Nanobody design against an archaeal exodeoxyribonuclease VII small subunit

Target, the small subunit of exodeoxyribonuclease VII: MMTMNDKRYTDNIHRIEEIISQLDAGKLPPEEAKKLFGTAKNLIEECEAILNSYSGIIEEMSFVSAGT

Starting binder, a nanobody (VHH): QVQLQESGGGLVQPGGSLRLSCAASGFTFSLASMSWVRQAPGEGREWVSYIVLVTGGTYYADSVKGRFTIARDNVKNTLYLLMDSLKSDDTAVYYCARHRRLLLRPLRPSPDAVWGQGTQVTVSS

Backbone model:
């Protein structure tokens, strides 16, 4: 079972990837795109904080796509 | 569509310097994770350097630490590799790559990245 920080990290990564997909599609109104970019940046900062709390020892490969 | 085009390679003497460029388009550059990877004749691809563009976090293979610098220009959507103190072992085709997944720390080179065509660097006395 994942810890609270592990779940929060994973949820944040999924949300960031959704935002990047929306921004890459290029179909958002400029105001919405700016808001989503800010949200992604904040979520990335949270993920960095979680990674740093593990004393610099992180399994980066656990977030690489294993799907088809 | 993601497109990457490397340039700036050439022939240099040992101890020399080069700056490689990677012009990027077709994705949100400032949110990407990108790498430089090289391949010497008859060898596999070797990861060289990695950057998380939104945070500016940079990472290097031990073989190039202290000699190579990865940098970017978010306005021009361009990634750079500044190479100093070049050695004959650095002779290779250098590729930039855009990773499909968000990676906040470096991972082994992945076949699911998008690659450029490469630029040749030759270090010869």
């Amino acid at each position: 079972m994942m810890t609270m920080n592990d779940k929060r990290y994973t949820d944040n990564i999924h949300r960031i990837e959704e935002i990047i997909s929306q921004l890459d599609a290029g179909k958002l109104p400029p105001e919405e795109a700016k808001k989503l970019f800010g949200t992604a940046k904040n979520l990335i900062e949270e993920c960095e904080a979680i990674l740093n709390s593990y004393s610099g020892i992180i399994e980066e490969m656990s977030f690489v796509s294993a799907g088809t | 569509q993601v497109q990457l085009q490397e340039s700036g390679g050439g022939l240099v003497q040992p101890g020399g310097s080069l700056r490689l460029s990677c012009a990027a388009s077709g994705f949100t550059f400032s949110l990407a994770s990108m790498s430089w990877v090289r391949q010497a004749p008859g060898e596999g691809r070797e990861w060289v350097s990695y950057i998380v563009l939104v945070t500016g976090g940079t990472y290097y293979a031990d073989s190039v630490k202290g000699r190579f610098t990865i940098a970017r220009d978010n306005v021009k959507n361009t990634l750079y590799l500044l190479m100093d103190s070049l050695k004959s072992d650095d002779t290779a085709v250098y590729y930039c790559a855009r990773h499909r997944r968000l990676l906040l720390r470096p991972l082994r080179p992945s076949p699911d990245a998008v690659w450029g065509q490469g630029t040749q660097v030759t270090v010869s006395s």

The site lies mainly on the target's helices, where hydrophobic residues are flanked by acidic ones. At the start, the binder's L31, V54, L102 and L104 cover a patch formed by target Y9, I16, I20, F37, I44, C47 and L51. Binder R98, R101 and R105 form salt bridges with target D24, E17 and E48, respectively, and binder T28 hydrogen-bonds to D24. Residues are numbered sequentially along each chain, without an antibody scheme, and CDR1 to CDR3 are the nanobody's binding loops.

Nothing here comes from an assay: all structures and effects on binding are a model's predictions. Each round compares a variant with the baseline, the best design so far.

1. Q: What happens when L103→Q and R108→P are made together in CDR3? A: Predicted binding is essentially unchanged, and the starting design remains the baseline. Binder position 103 has no stable contact as either leucine or glutamine, and proline at 108 gives up only a glancing touch on target M61. The pose shifts, but neither original side chain seems to contribute much.

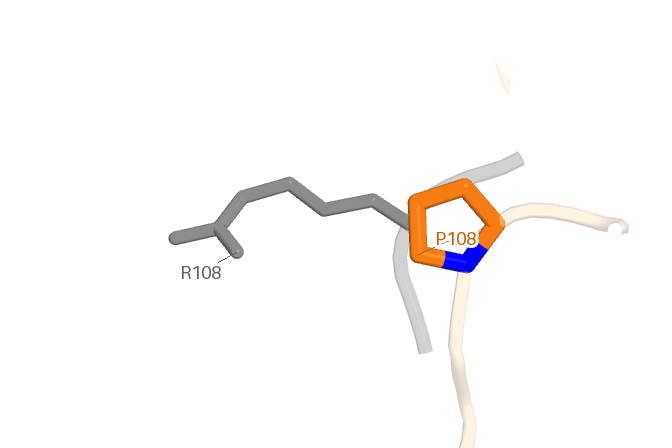
R108→P, with the old binder laid onto the new pose and no target residue near enough to draw; close-ups show old side chains in gray, new ones in orange and target residues in blue. Here and below, any dashes link polar atoms that lie close in one sampled model; the text counts only contacts that most of the models share.

2. Q: How does G57→S in CDR2 fare? A: It is a predicted gain and becomes the baseline. Glycine makes no lasting contact, whereas serine hydrogen-bonds to target E48. In the shifted pose, binder T55 also hydrogen-bonds to E48, while binder R105 loses its salt bridge there. Small hydroxyl donors suit a carboxylate, which may explain the gain.

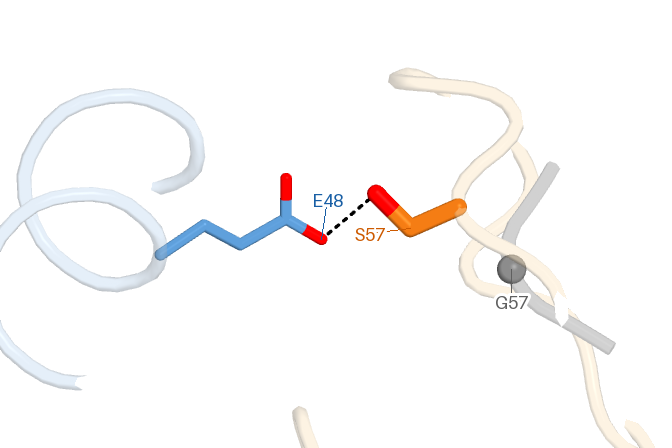
G57→S beside target E48.

3. Q: What follows from T28→N in CDR1 with R101→K in CDR3? A: The pair scores below the baseline and is dropped. Binder T28 had hydrogen-bonded to target D24, and R101 had formed a salt bridge with target E17. The variant cannot be placed reliably, so its contacts are unknown. Keeping polarity and charge is apparently not enough, though either replacement could be responsible.

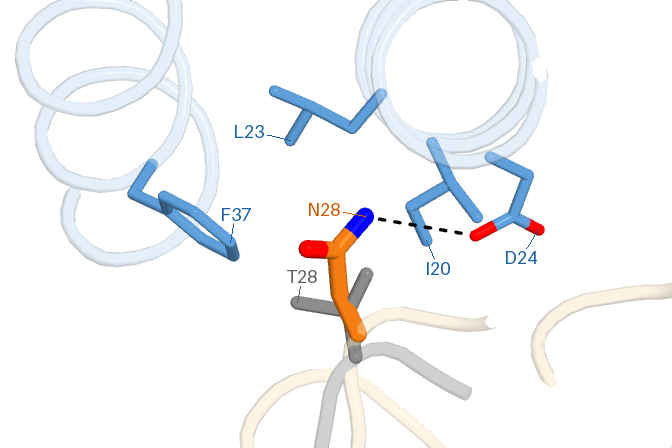
T28→N with target I20, L23, D24 and F37.

4. Q: What does L31→P do in CDR1? A: It is predicted to diminish binding sharply. In the baseline, this leucine rests against target I20, F37 and A40, while the variant has no dependable pose. Proline has less reach and constrains the backbone, so it may both uncover the patch and distort the loop.

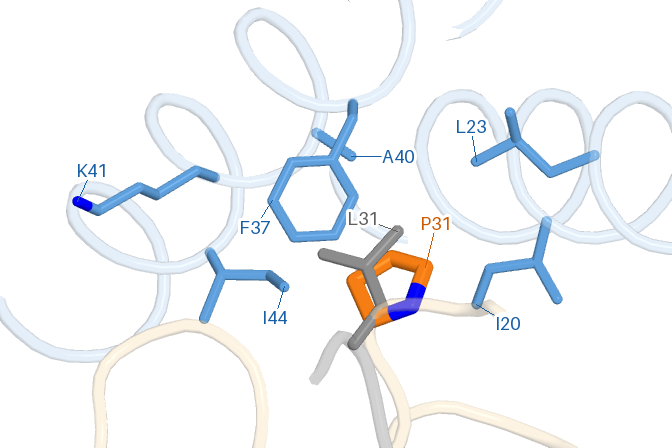
L31→P among target I20, L23, F37, A40, K41 and I44.

5. Q: How does L31→K compare with the baseline? A: It is strongly disfavored by the calculation. The model cannot settle on a placement, but the chemistry suggests a cause: lysine brings a charge to the nonpolar surface of target I20, F37 and A40, where shedding its surrounding water would be costly.

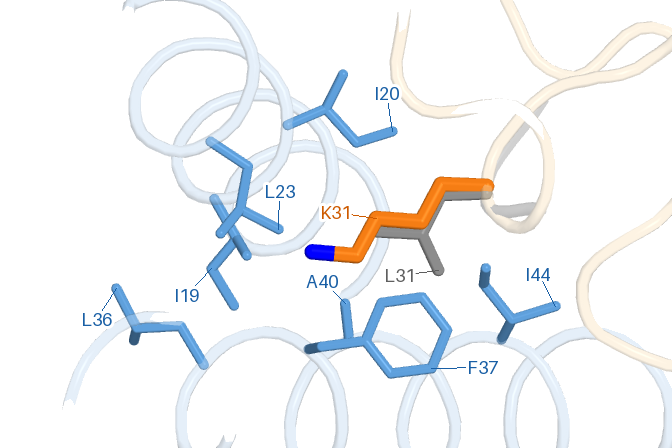
L31→K, laid onto the earlier design's pose, near target residues including I20, F37 and A40.

6. Q: What is the effect of L102→S together with R105→V in CDR3? A: The variant is a poorer predicted binder. Leucine had packed against target I16, whereas serine only grazes I13, I16 and I20. Arginine had contacted target L51 and E59 and hydrogen-bonded to N52, whereas valine lies against M61. As the pose moves, binder L103 picks up target I44, C47 and E48, but binder S30 loses F37 and L104 loses C47. The new packing apparently does not compensate, and the two replacements' effects cannot be separated.

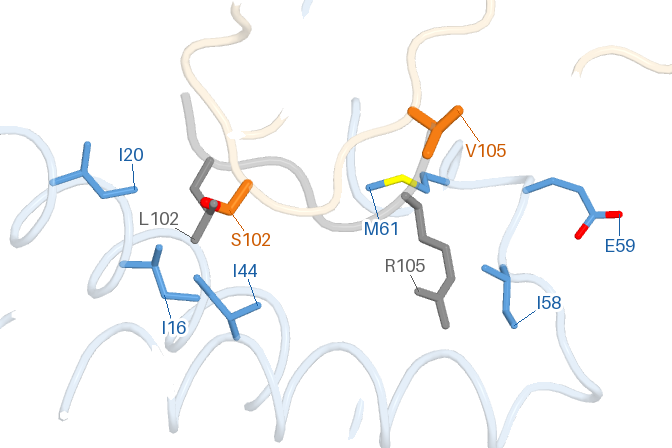
L102→S and R105→V, with the old binder laid onto the new pose, near target I16, I20, I44, I58, E59 and M61.

7. Q: Where does S57→D in CDR2 leave the design? A: It is a predicted loss, so serine stays. Serine had donated a hydrogen bond to target E48, and charged aspartate cannot do so with its side chain. Repulsion between the two carboxylates is plausible, although the variant's pose is too uncertain to show it.

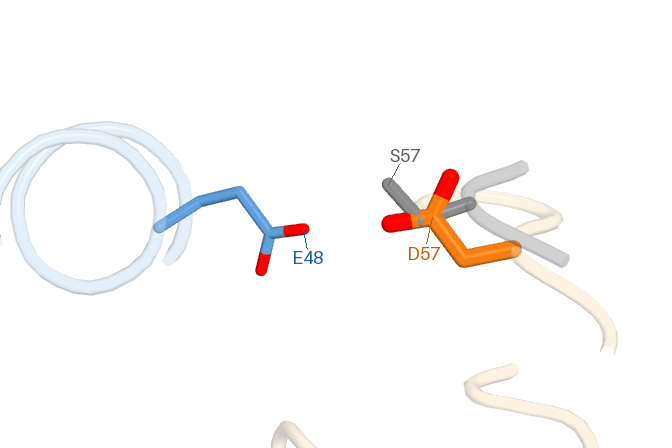
S57→D beside target E48.

8. Q: What comes of P106→R in CDR3? A: It scores level with the baseline and is not kept. Proline has no persistent contact, and arginine, in a shifted pose, merely brushes target E59 and E60. Opposite charges that meet so loosely probably add little.

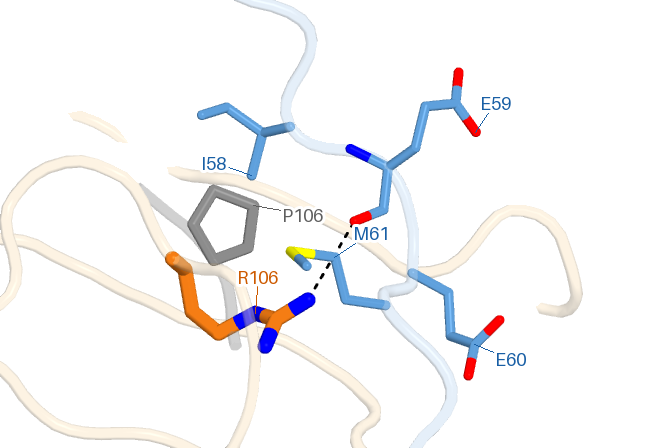
P106→R near target I58, E59, E60 and M61.

9. Q: How does the calculation treat L31→S in CDR1? A: The variant scores far below the baseline. No trustworthy pose emerges. Serine is small and polar, so it presumably cannot replace leucine's hydrophobic contact with target I20, F37 and A40.

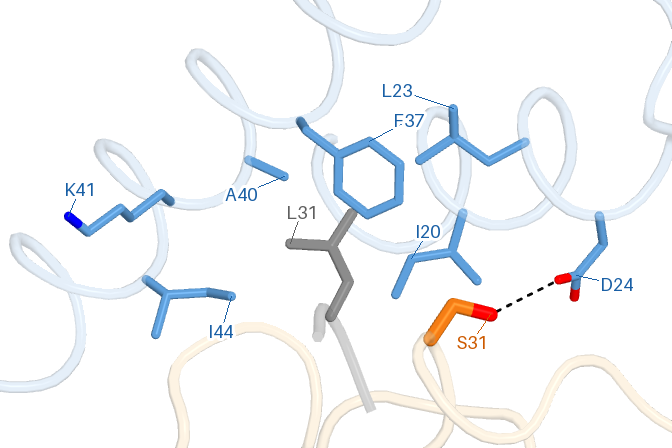
L31→S with target residues including I20, F37, A40 and I44.

10. Q: What happens with S57→R in CDR2 plus R101→Y in CDR3? A: The combination is disfavored by the calculation. It removes the serine that hydrogen-bonds to target E48 and the arginine that pairs with target E17, and the new contacts cannot be assigned. Neutral tyrosine cannot form a salt bridge, and arginine may be too bulky at 57, but neither explanation is tested alone.

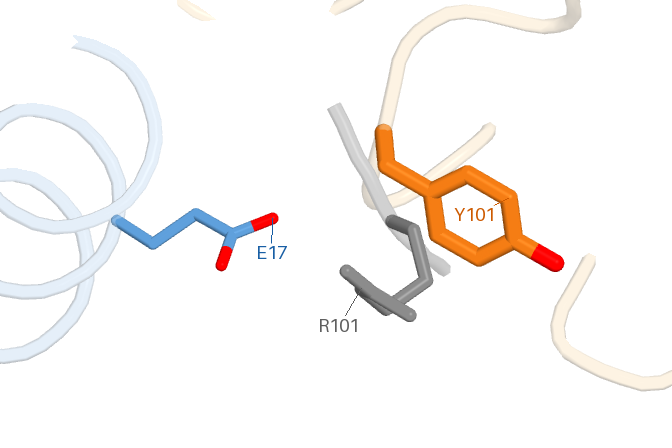
R101→Y, laid onto the earlier design's pose, beside target E17.

11. Q: What does L31→V in CDR1 do to predicted binding? A: It brings a large predicted loss. Valine is hydrophobic, but it is shorter than leucine and branches closer to the backbone. With no reliable pose to inspect, a reasonable inference is that contact with target I20, F37 and A40 depends on reach and shape as well as nonpolar character.

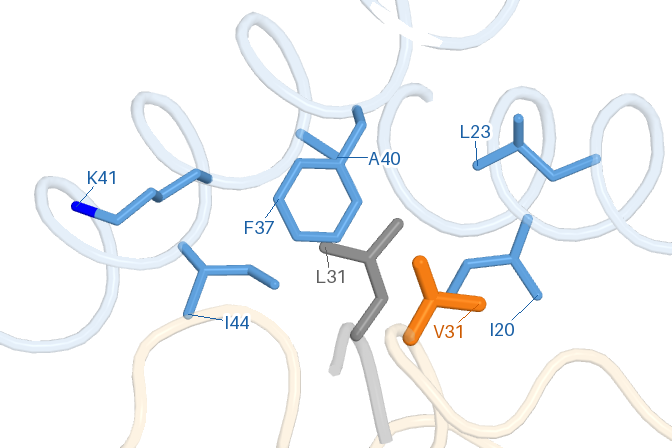
L31→V among target I20, L23, F37, A40, K41 and I44.

12. Q: How do L31→F in CDR1 and R101→I in CDR3 fare together? A: They make a much poorer predicted binder, and the round 2 design remains the baseline. The variant's placement is unresolved. A rigid ring may fit badly where leucine meets target I20, F37 and A40, and isoleucine cannot keep the salt bridge to target E17. The loss cannot be pinned on either one.

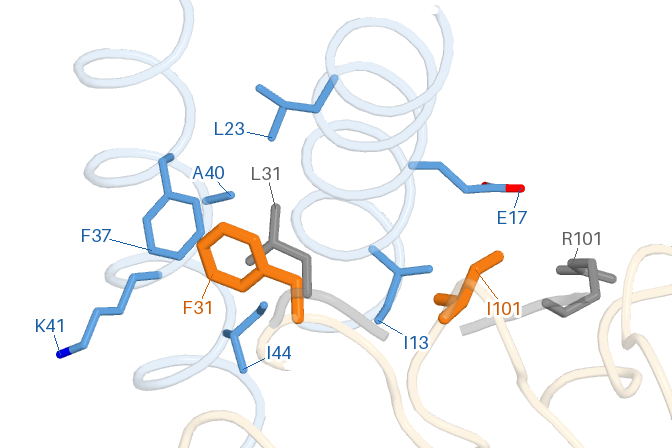
L31→F and R101→I with target residues including E17, F37 and A40.

13. Q: What results from S30→A in CDR1 with L53→P in CDR2? A: The pair is predicted to boost binding, and both enter the baseline. Alanine sits against target F37 as serine did, and proline lightly touches target I44, where leucine had no stable contact. Binder R105 regains its salt bridge to target E48, while binder T55 and S57 lose their hydrogen bonds to it. These contacts do not clearly explain the gain. Alanine may suit the aromatic surface, or proline may steady its loop, but neither is isolated.

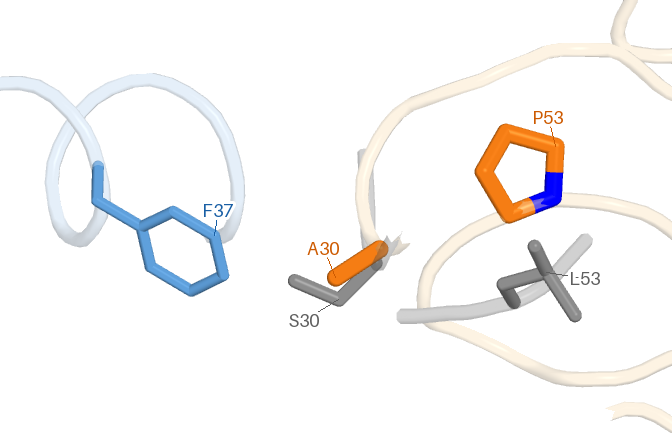
S30→A and L53→P, shown with target F37.

14. Q: What is the effect of L104→I in CDR3? A: The calculation gives a near tie, so leucine stays. Both side chains contact target C47 and L51, but isoleucine trades Y9 and I13 for I44 and E48. Binder T55 and S57 recover their hydrogen bonds to E48, T55 also meets target E45, and binder R105 loses its salt bridge. The exchanges appear to balance.

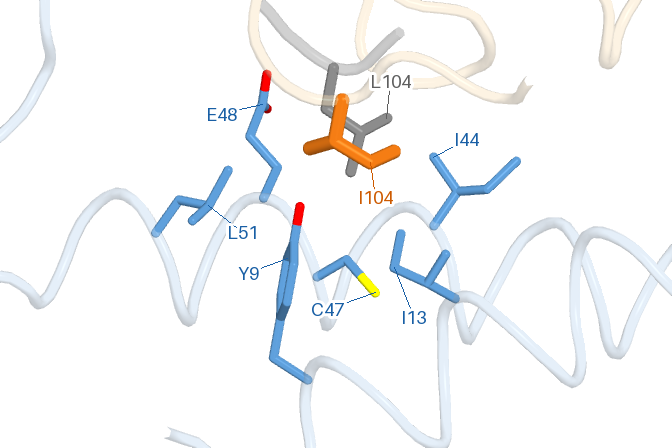
L104→I among target Y9, I13, I44, C47, E48 and L51.

15. Q: How does L104→V compare with the baseline? A: It scores below it and is set aside. Valine contacts target C47, E48 and L51, giving up Y9 and I13 without reaching I44 as isoleucine does. The bonds around E48 rearrange as in round 14, the pose shifts, and binder R101 loses its packing against target E17. The smaller side chain probably covers too little of the patch.

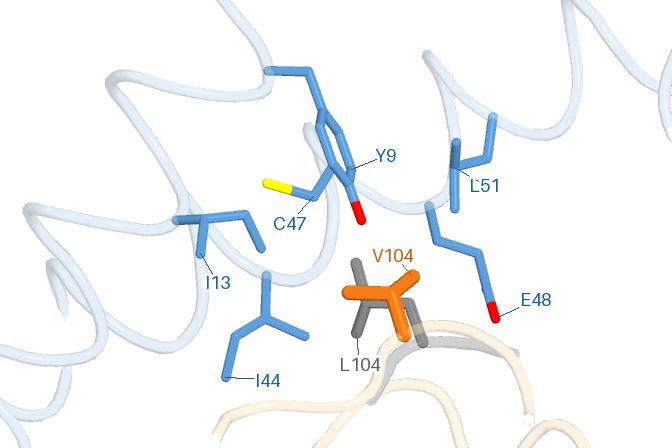
L104→V among target Y9, I13, I44, C47, E48 and L51.

16. Q: What does P53→D do in CDR2? A: It is heavily disfavored by the calculation. Proline's faint contact with target I44 seems too small to explain this, and the variant yields no credible pose. Aspartate may alter the loop or bring an unwelcome negative charge to a hydrophobic, acid-flanked surface.

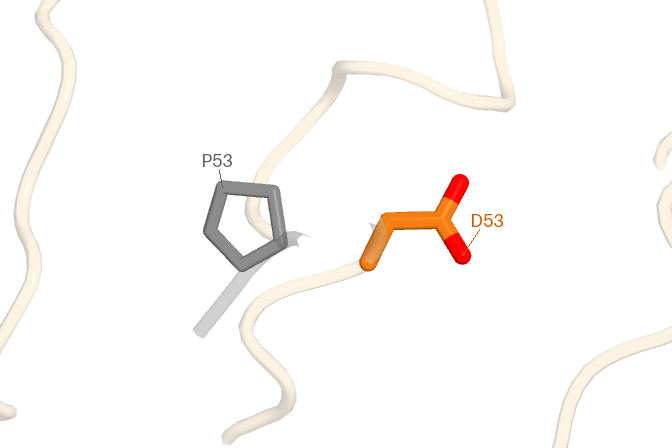
P53→D, with no target residue near enough to draw.

17. Q: What follows from F27→H in CDR1? A: It is predicted to diminish binding, so phenylalanine stays. Phenylalanine skims target D24, and histidine only skims F37. However, neighboring binder T28 loses its backbone hydrogen bond to D24 and its contact with F37, leaning on target L23 and D24 instead. F27 may therefore act indirectly, by positioning the loop.

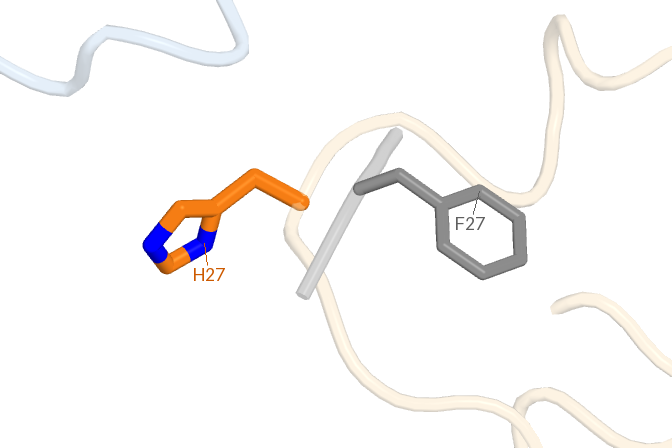
F27→H, with the old binder laid onto the new pose and no target residue near enough to draw.

18. Q: How does L102→F in CDR3 fare? A: It scores above the baseline and takes its place. Phenylalanine keeps leucine's contacts with target I13, I16 and E17, including the backbone hydrogen bond to E17, and also reaches I20 and I44. The pose shifts and binder L104 loses target I13, but broader hydrophobic coverage by the ring probably outweighs that.

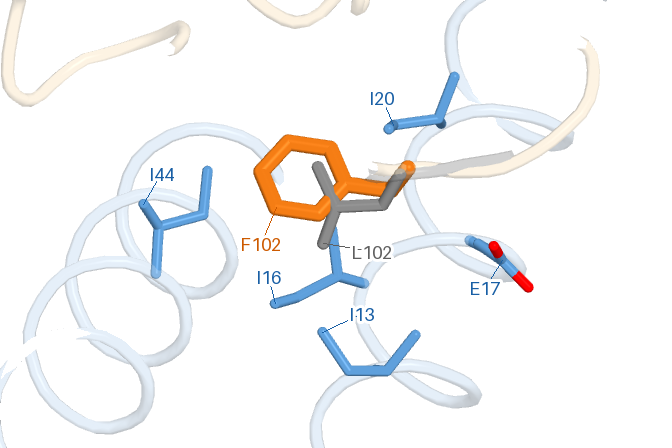
L102→F among target I13, I16, E17, I20 and I44.

The best design overall carries S30→A, L53→P, G57→S and L102→F. It is a far better predicted binder than the start, and its interface is modelled with moderate confidence.

Final sequence: QVQLQESGGGLVQPGGSLRLSCAASGFTFALASMSWVRQAPGEGREWVSYIVPVTGSTYYADSVKGRFTIARDNVKNTLYLLMDSLKSDDTAVYYCARHRRFLLRPLRPSPDAVWGQGTQVTVSS

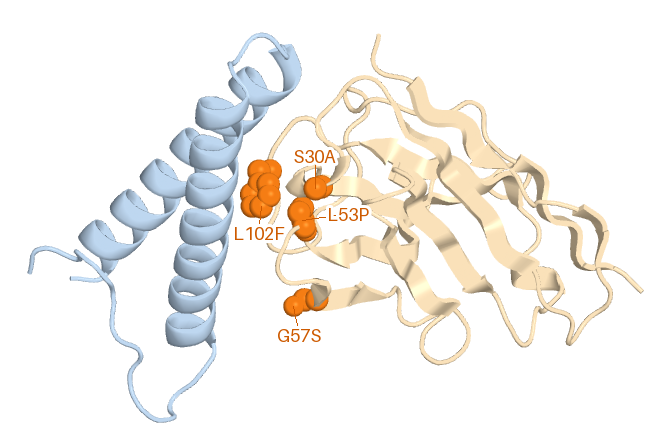
The whole final complex, with the target in pale blue, the binder in pale orange and the side chains that differ from the start as orange spheres.

Against this target, the predictions favor a closely fitted hydrophobic center. Binder position 31 prefers leucine against target I20, F37 and A40. Position 102 benefits from an aromatic ring spanning target I13, I16, I20 and I44. Position 104 accepts leucine or isoleucine against target C47 and L51. Binder V54, never varied, adds contact with target K41 and I44.

Around that center, the favored designs meet the target's acids with arginines and hydroxyl groups: binder T28 and R98 at D24, R101 at E17, and R105 and T55 at E48. None of these is replaced alone, so their individual worth is uncertain. Serine is favored at binder position 57, although its hydrogen bond is absent from the final model. Binder A30 and P53 are favored as a pair, and F27 appears to support CDR1.

The predictions argue against shorter, polar or charged side chains at binder position 31, valine at 104, histidine at 27, and aspartate at 53 or 57. The replacements tried at 103, 106 and 108 offer no clear predicted benefit.